# Designing a minibinder for the copper chaperone PCu(A)C

How does a small protein grip a surface where greasy methionines and prolines lie among histidines and charged side chains? This site on Campylobacter PCu(A)C poses that problem for a 94-residue minibinder. All structures and outcomes here are computed predictions, not measurements.

Target sequence: MKSKFLALSLLAASLGFANAADIEIVDIYAKATPPGAKNTALFFDIKNNTDKPVKLVGASSPAAATGEIHTHKEVDGMKKMVQIENIEVPAMGEANLKPGGLHVMLMNIKAPIKEGDKLDATLEFDNGQKLELKDIVAKAVVAKKDGEHGHDHGGHHKH

Starting binder: QEVEVETFKASEDNVTADTITLTDENGKKKTFTFDPLSKELGFDSLKELYAKALEEGPNWKEAVVLDENGDTEKLYLSLMPGTDLMEAIAIKLN

Co-folded model of the target and the binder:
Amino acid sequence: MKSKFLALSLLAASLGFANAADIEIVDIYAKATPPGAKNTALFFDIKNNTDKPVKLVGASSPAAATGEIHTHKEVDGMKKMVQIENIEVPAMGEANLKPGGLHVMLMNIKAPIKEGDKLDATLEFDNGQKLELKDIVAKAVVAKKDGEHGHDHGGHHKH
Amino acid sequence: QEVEVETFKASEDNVTADTITLTDENGKKKTFTFDPLSKELGFDSLKELYAKALEEGPNWKEAVVLDENGDTEKLYLSLMPGTDLMEAIAIKLN
């Protein structure tokens, strides 16, 4: 038995590399949590640089027990967060995961996630790709800025 | 690095401009009062805070409140996944 057999197998595997830039994850961050919080979220953009739609079908992290894909849904005028099976990203398009919309939920976090902490995650797509994301930064609880929805109370103010 | 943390639930009926009444895991109620310092965090009332938490879902919202003894606490709100209930976490300042 020749010990050089493994070197030839490695050379054959290198011929099958796909372009890793086909799906890009942009501006990813985690939400920092208060102590005692059981869950957090990942927010990011997905860019699909291919001519075929892809679906985000799973997410995981060593920082949590499980990962789920969530969205907001309005029921009788009230927003609820609901789990969904996937997020479709159009060919040559993108999907945006942001507060109040689509997001990855990390369930049962193992420790509080403080502002500036880093965590890793894996995103799974229906085309068989798994994207490993390293050193995702946790951002603090961020209040919306004053002008985003216009807190106009002038109509009821008396002098 | 252990911090005394209390976890509560609330619904929209528990919130006014100036107060929020929270229920712990044992069914015990606590009422917290708006502290004007919370205006530096971007809202003018507890009702506004609650509405922002409903809107943003898993994006924890922070306020400064007074507990029933008049002591200052941080209050964090986030919509619970799969429900219309608000999760709340209260942490003493200092």

Each design is compared with the baseline, the best binder so far. Residues belong to the binder unless labelled as the target's.

## Design 1

Is the variant with V5->A, E55->R and W60->Y predicted to bind more strongly?

Prediction: No, far more weakly, with no reliable placement. In the baseline, strand residue V5 meets target P35, and loop residue W60 covers target T33, P34 and A37. Shrinking both plausibly sacrifices nonpolar contact, though helix swap E55->R may contribute.

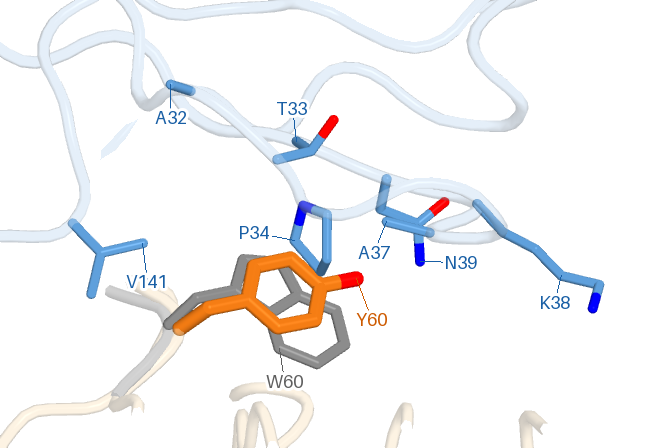
W60->Y overlaid on the earlier pose, old side chain gray and new orange, with target residues including P34 and A37 in blue. In every panel, a dashed line is a polar contact in that particular model; only those that persist from model to model count as bonds in the text.

## Design 2

Does V5->A with I91->F damage predicted binding?

Prediction: It does, severely, leaving the binder's position uncertain. Both original strand residues rest against target P35. Alanine may fall short of it, or phenylalanine may crowd it.

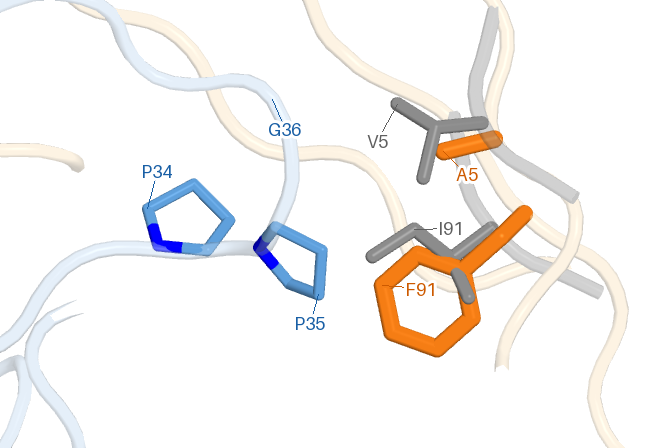
I91->F and V5->A overlaid on the earlier pose beside target P34, P35 and G36.

## Design 3

With E48->S and I89->Y, would the modelled binder lose grip?

Prediction: Yes, its grip loosens greatly, and no dependable complex emerges. Helix residue E48 has no steady partner, whereas strand residue I89 fits against target P34, G36 and A37. Tyrosine's bulk is therefore the likelier cause.

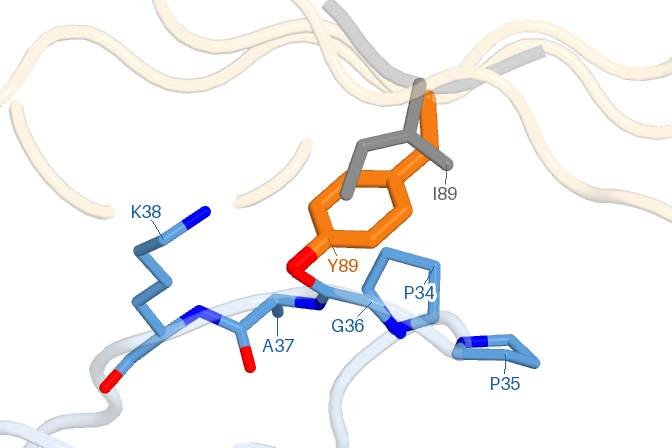
I89->Y overlaid on the earlier pose beside target P34, G36 and A37.

## Design 4

Would you expect K28->N with M80->E to loosen the hold?

Prediction: No, the hold tightens, and both swaps enter the baseline. Before and after, strand position 28 lacks steady contact and loop position 80 only grazes target M81. The contacts do not explain the gain.

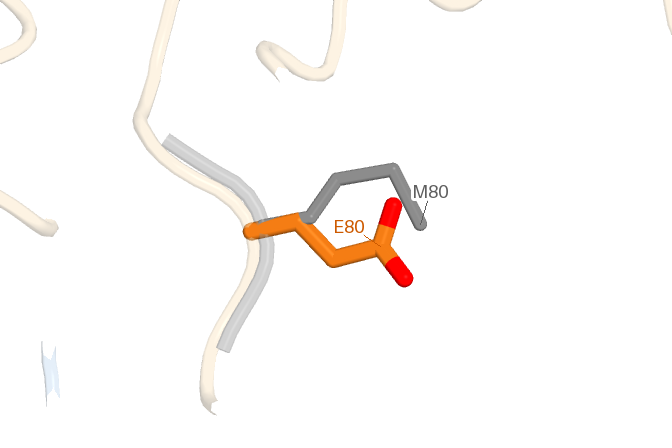
M80->E, with no target residue near enough to draw.

## Design 5

In your view, do P58->H, N59->R and W60->R make the modelled binder stick better?

Prediction: No, much worse, with no trustworthy arrangement. Baseline P58 nestles among target A41, F43, M81, H103 and M105, while N59 lies against target K31. Histidine may fit poorly, and arginines bring positive charge near that lysine, but these loop swaps cannot be judged separately.

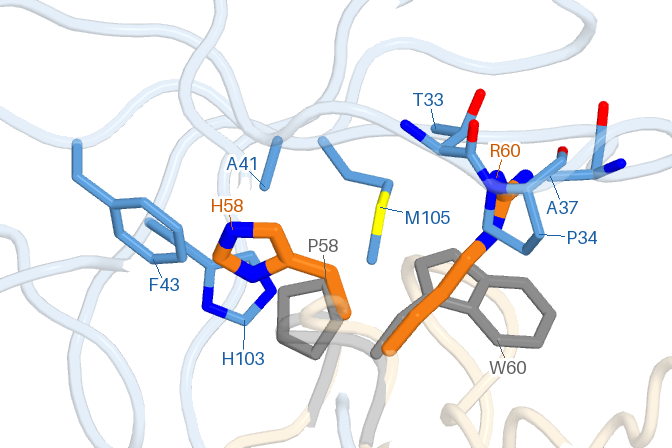
P58->H and W60->R overlaid on the earlier pose near target P34, F43 and M105.

## Design 6

Is the E80->I variant predicted to bind more strongly?

Prediction: No, far more weakly, and it cannot be placed reliably. E80 only brushes target M81, so contacts explain little. Since methionine and glutamate both serve here, isoleucine's branching near the backbone may distort the loop.

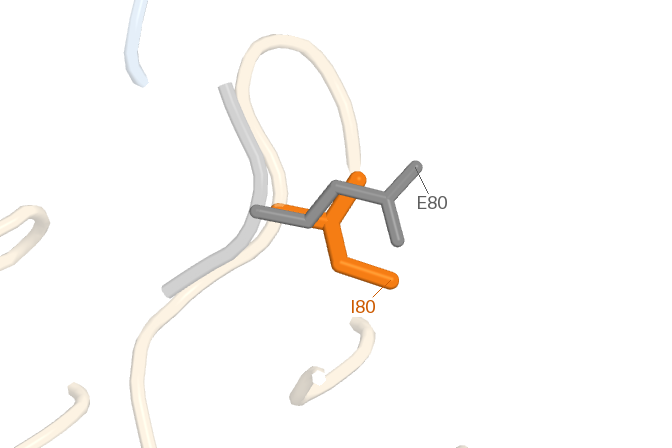
E80->I, with no target residue near enough to draw.

## Design 7

Do D35->N, E73->Y and G82->Y damage predicted binding?

Prediction: They don't; binding improves, and all three join the baseline. Loop residue Y82 keeps glycine's backbone hydrogen bond with target M81, adds hydrogen bonds to target E68 and Q83, and lies against target V82 and Q83. Its ring and hydroxyl probably drive the gain, since positions 35 and 73 make no steady contact. Elsewhere, G57 gains a backbone bond with target G100, while some packing disappears, including P81 against target M105.

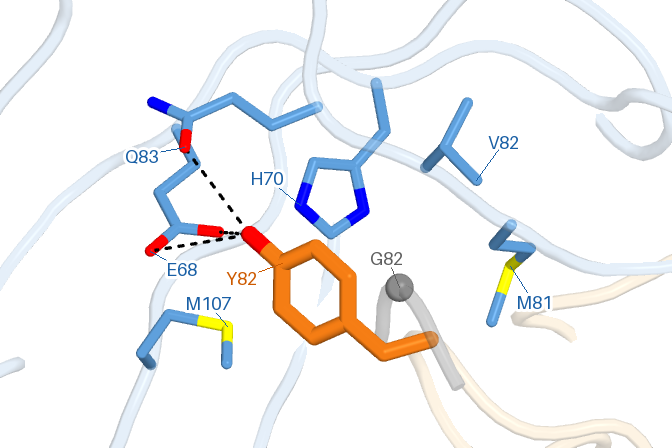
G82->Y beside target E68, M81, V82 and Q83.

## Design 8

With P81->S, Y82->D and N94->D, would the modelled binder lose grip?

Prediction: Yes, a great deal. S81 merely skims target M81, where proline sits snugly, and D82 loses tyrosine's hydrogen bonds and packing. Small polar side chains seem unable to replace these rings. Terminal position 94 has no steady contact either way.

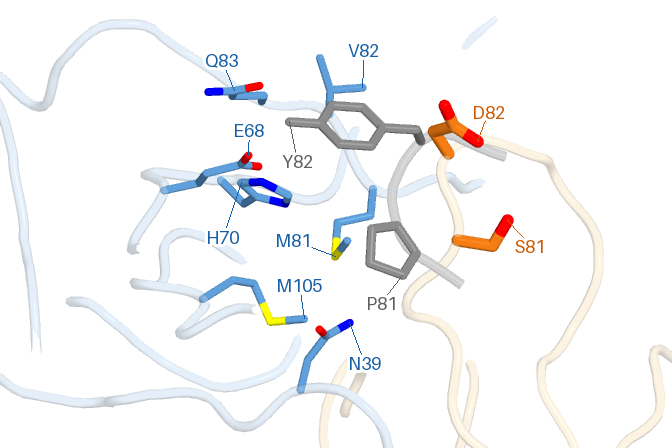
Y82->D and P81->S near target E68, M81 and Q83.

## Design 9

Would you expect K74->Q, Y76->L and T83->W to loosen the hold?

Prediction: Yes, sharply, and no convincing fit is found. Baseline strand residue Y76 leans on target P34, loop residue T83 grazes target K79 and K80, and K74 lacks a steady partner. Losing an aromatic ring against proline, or forcing in tryptophan, could be responsible.

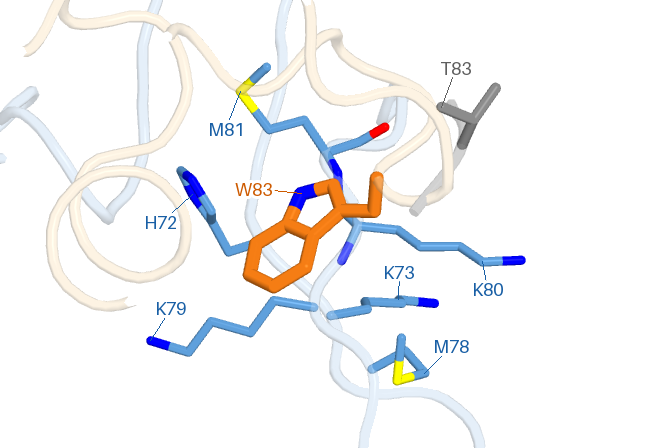
T83->W overlaid on the earlier pose near target K79 and K80.

## Design 10

Would you say E2->T with P58->D makes the modelled binder stick better?

Prediction: No, binding worsens. D58 still touches target M81 and gains a backbone hydrogen bond to target K31, but abandons target A41, F43, H103 and M105. Neighbouring G57 loses its hydrogen bonds too. A carboxylate probably suits this largely nonpolar patch poorly; position 2 stays unengaged.

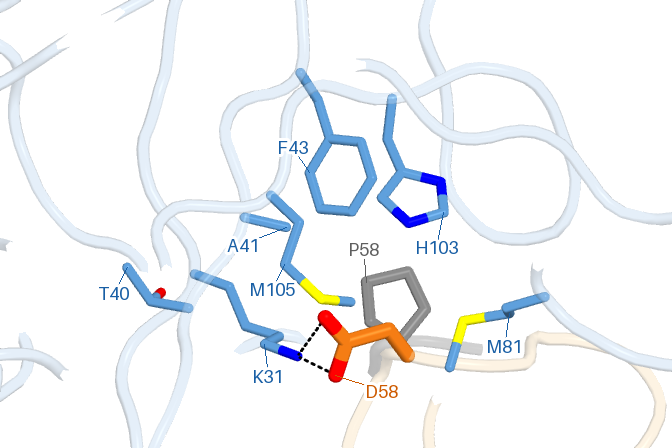
P58->D among target K31, F43, M81 and M105.

## Design 11

Is the E55->Q variant predicted to bind more strongly?

Prediction: No, it appears comparable, so E55 stays. Either helix residue only brushes target K79 and G100, suggesting that this negative charge contributes little.

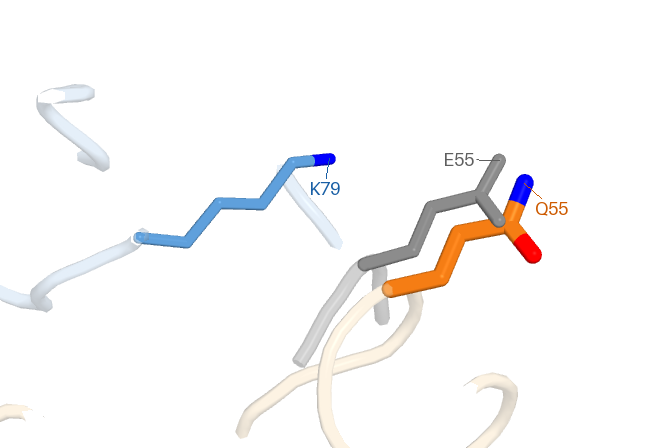
E55->Q near target K79.

## Design 12

Do G57->D, N59->G and Y82->D damage predicted binding?

Prediction: They do; binding suffers badly, and the binder shifts. D57 meets target M81 but loses glycine's backbone bond to target H72. G59 gives up packing against target K31, P99 and V141. D82 hydrogen-bonds to the target backbone, yet puts negative charge beside target E68, where repulsion probably adds to the damage.

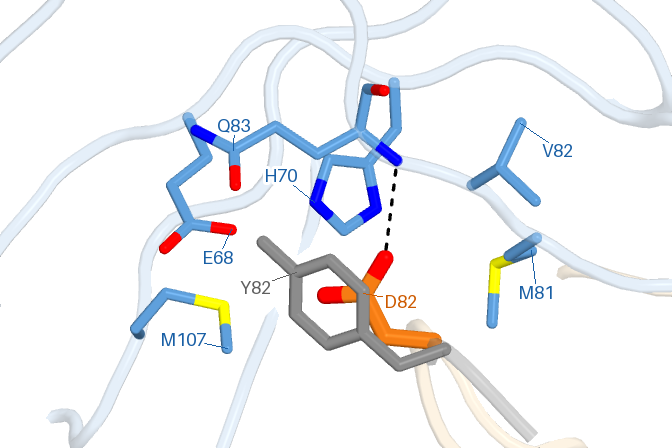
Y82->D beside target E68, M81 and Q83.

## Design 13

With I89->V, would the modelled binder lose grip?

Prediction: No, its grip stays about the same, and the baseline keeps I89. Valine retains target P34 but no longer reaches target G36 or A37, while Y82 picks up target H70. Modest trimming here seems tolerable.

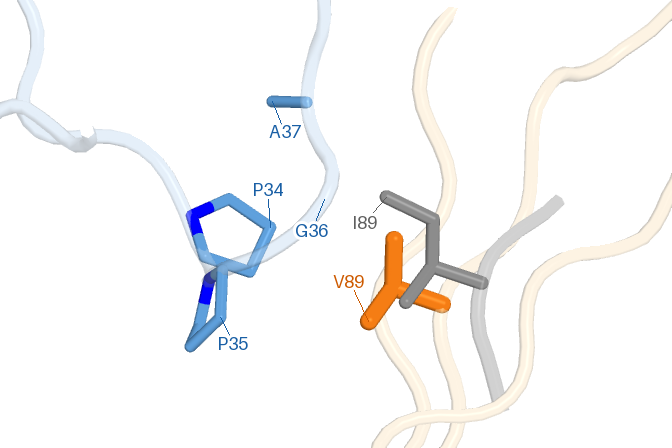
I89->V beside target P34, G36 and A37.

## Design 14

Would you expect D84->Y to loosen the hold?

Prediction: No, it tightens it, and Y84 joins the baseline. At this loop position, aspartate touches only target M78, whereas tyrosine also covers target K79 and K80. Lysines have long hydrocarbon stems, which may explain why a ring outperforms an acid beside them.

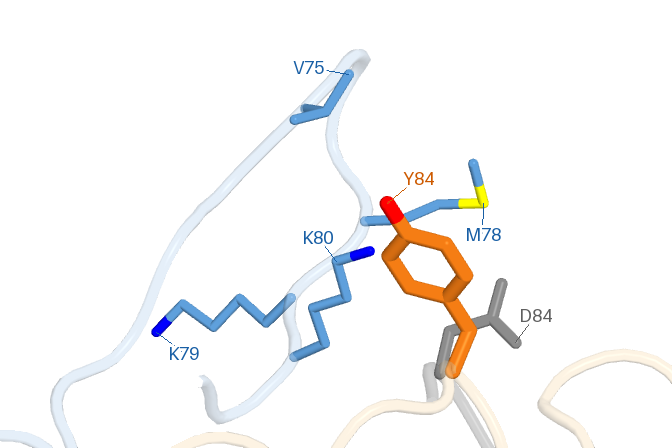
D84->Y beside target M78, K79 and K80.

## Design 15

In your view, does P81->A with Y82->F make the modelled binder stick better?

Prediction: No, far worse, with no dependable placement. Phenylalanine lacks the hydroxyl that bonds to target E68 and Q83, and alanine removes the rigid ring lying against target M81. Either loss could matter, so the hydroxyl's importance remains unproven.

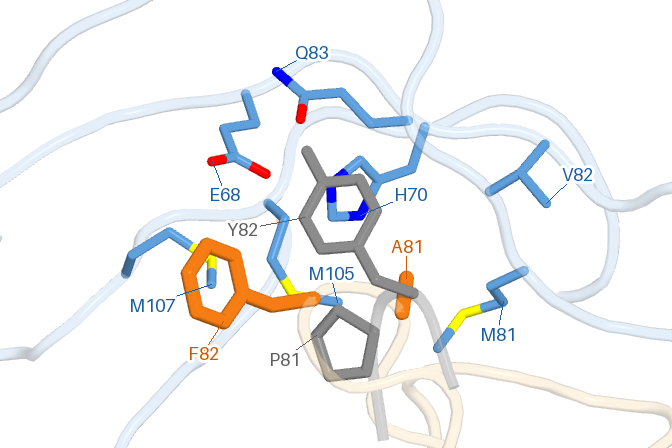
Y82->F and P81->A near target E68, M81 and Q83.

## Design 16

Is the variant with V5->T, Y82->D and E87->R predicted to bind more strongly?

Prediction: No, much more weakly, and its geometry is unresolved. Aspartate again removes tyrosine's ring and may repel target E68. Threonine adds polarity by target P35, and arginine reverses a strand charge near target K38, so blame may be shared.

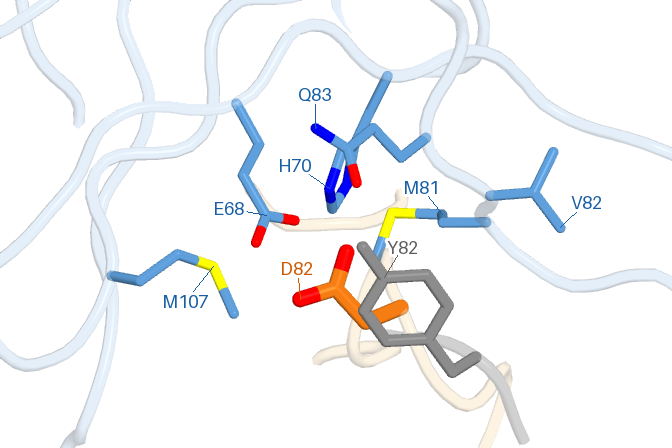
Y82->D overlaid on the earlier pose near target E68, H70 and Q83.

## Design 17

Does P58->F damage predicted binding?

Prediction: It does, drastically, leaving no credible complex. Being nonpolar is apparently insufficient beside target F43, M81 and M105. Together with the aspartate result, this suggests that proline's compact shape or backbone constraint matters.

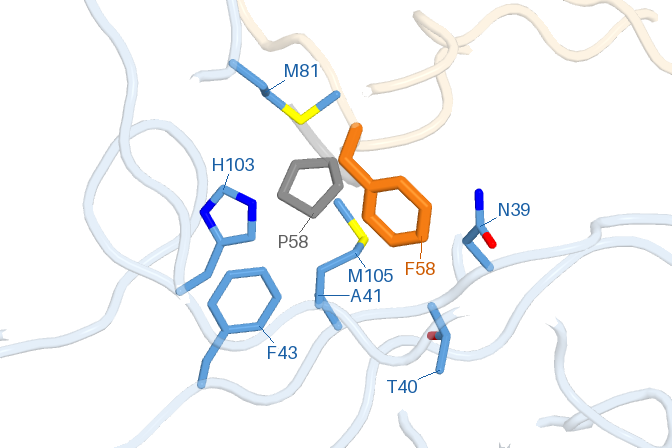
P58->F among target A41, F43, M81, H103 and M105.

## Design 18

With E40->Q, G57->K and Y82->G, would the modelled binder lose grip?

Prediction: Yes, heavily, and where it sits becomes unclear. Glycine strips away the side chain facing target E68, H70, V82 and Q83. Lysine may disturb the loop backbone that bonds to target H72 and G100. Helix residue E40 only skims target K145, making it a lesser suspect.

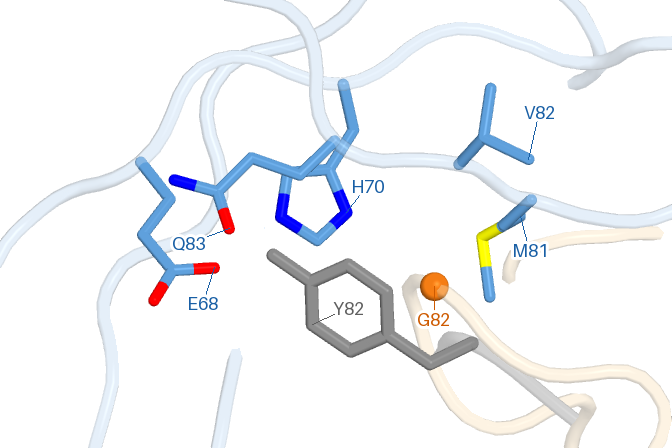
Y82->G near target E68, H70, V82 and Q83.

## The overall best

Design 14 carries K28->N, D35->N, E73->Y, M80->E, G82->Y and D84->Y, and is predicted to bind far better than the start.

Final binder: QEVEVETFKASEDNVTADTITLTDENGNKKTFTFNPLSKELGFDSLKELYAKALEEGPNWKEAVVLDENGDTYKLYLSLEPYTYLMEAIAIKLN

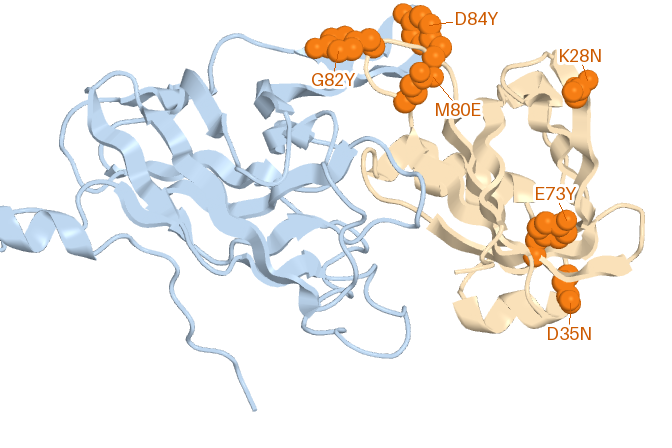
The final complex, target pale blue and binder pale orange, with side chains changed from the start as orange spheres.

## What this target wants

The predictions favor compact proline at 58 against the patch around target F43 and M105, with G57 supplying backbone hydrogen bonds. Along the target strand from M78 to Q83, they favor nonpolar L79 and P81, tyrosine at 82 for packing and hydrogen bonding, and tyrosine at 84 for broad contact. V5, W60, Y76, I89 and I91 cover the target's P34–A37 loop with aliphatic and aromatic groups, and valine also serves at 89.

They disfavor aspartate or phenylalanine at 58 and isoleucine at 80. Less certainly, because the swaps come in groups, they also disfavor acid at 82, replacing G57 or P81, and large rings at 83, 89 or 91.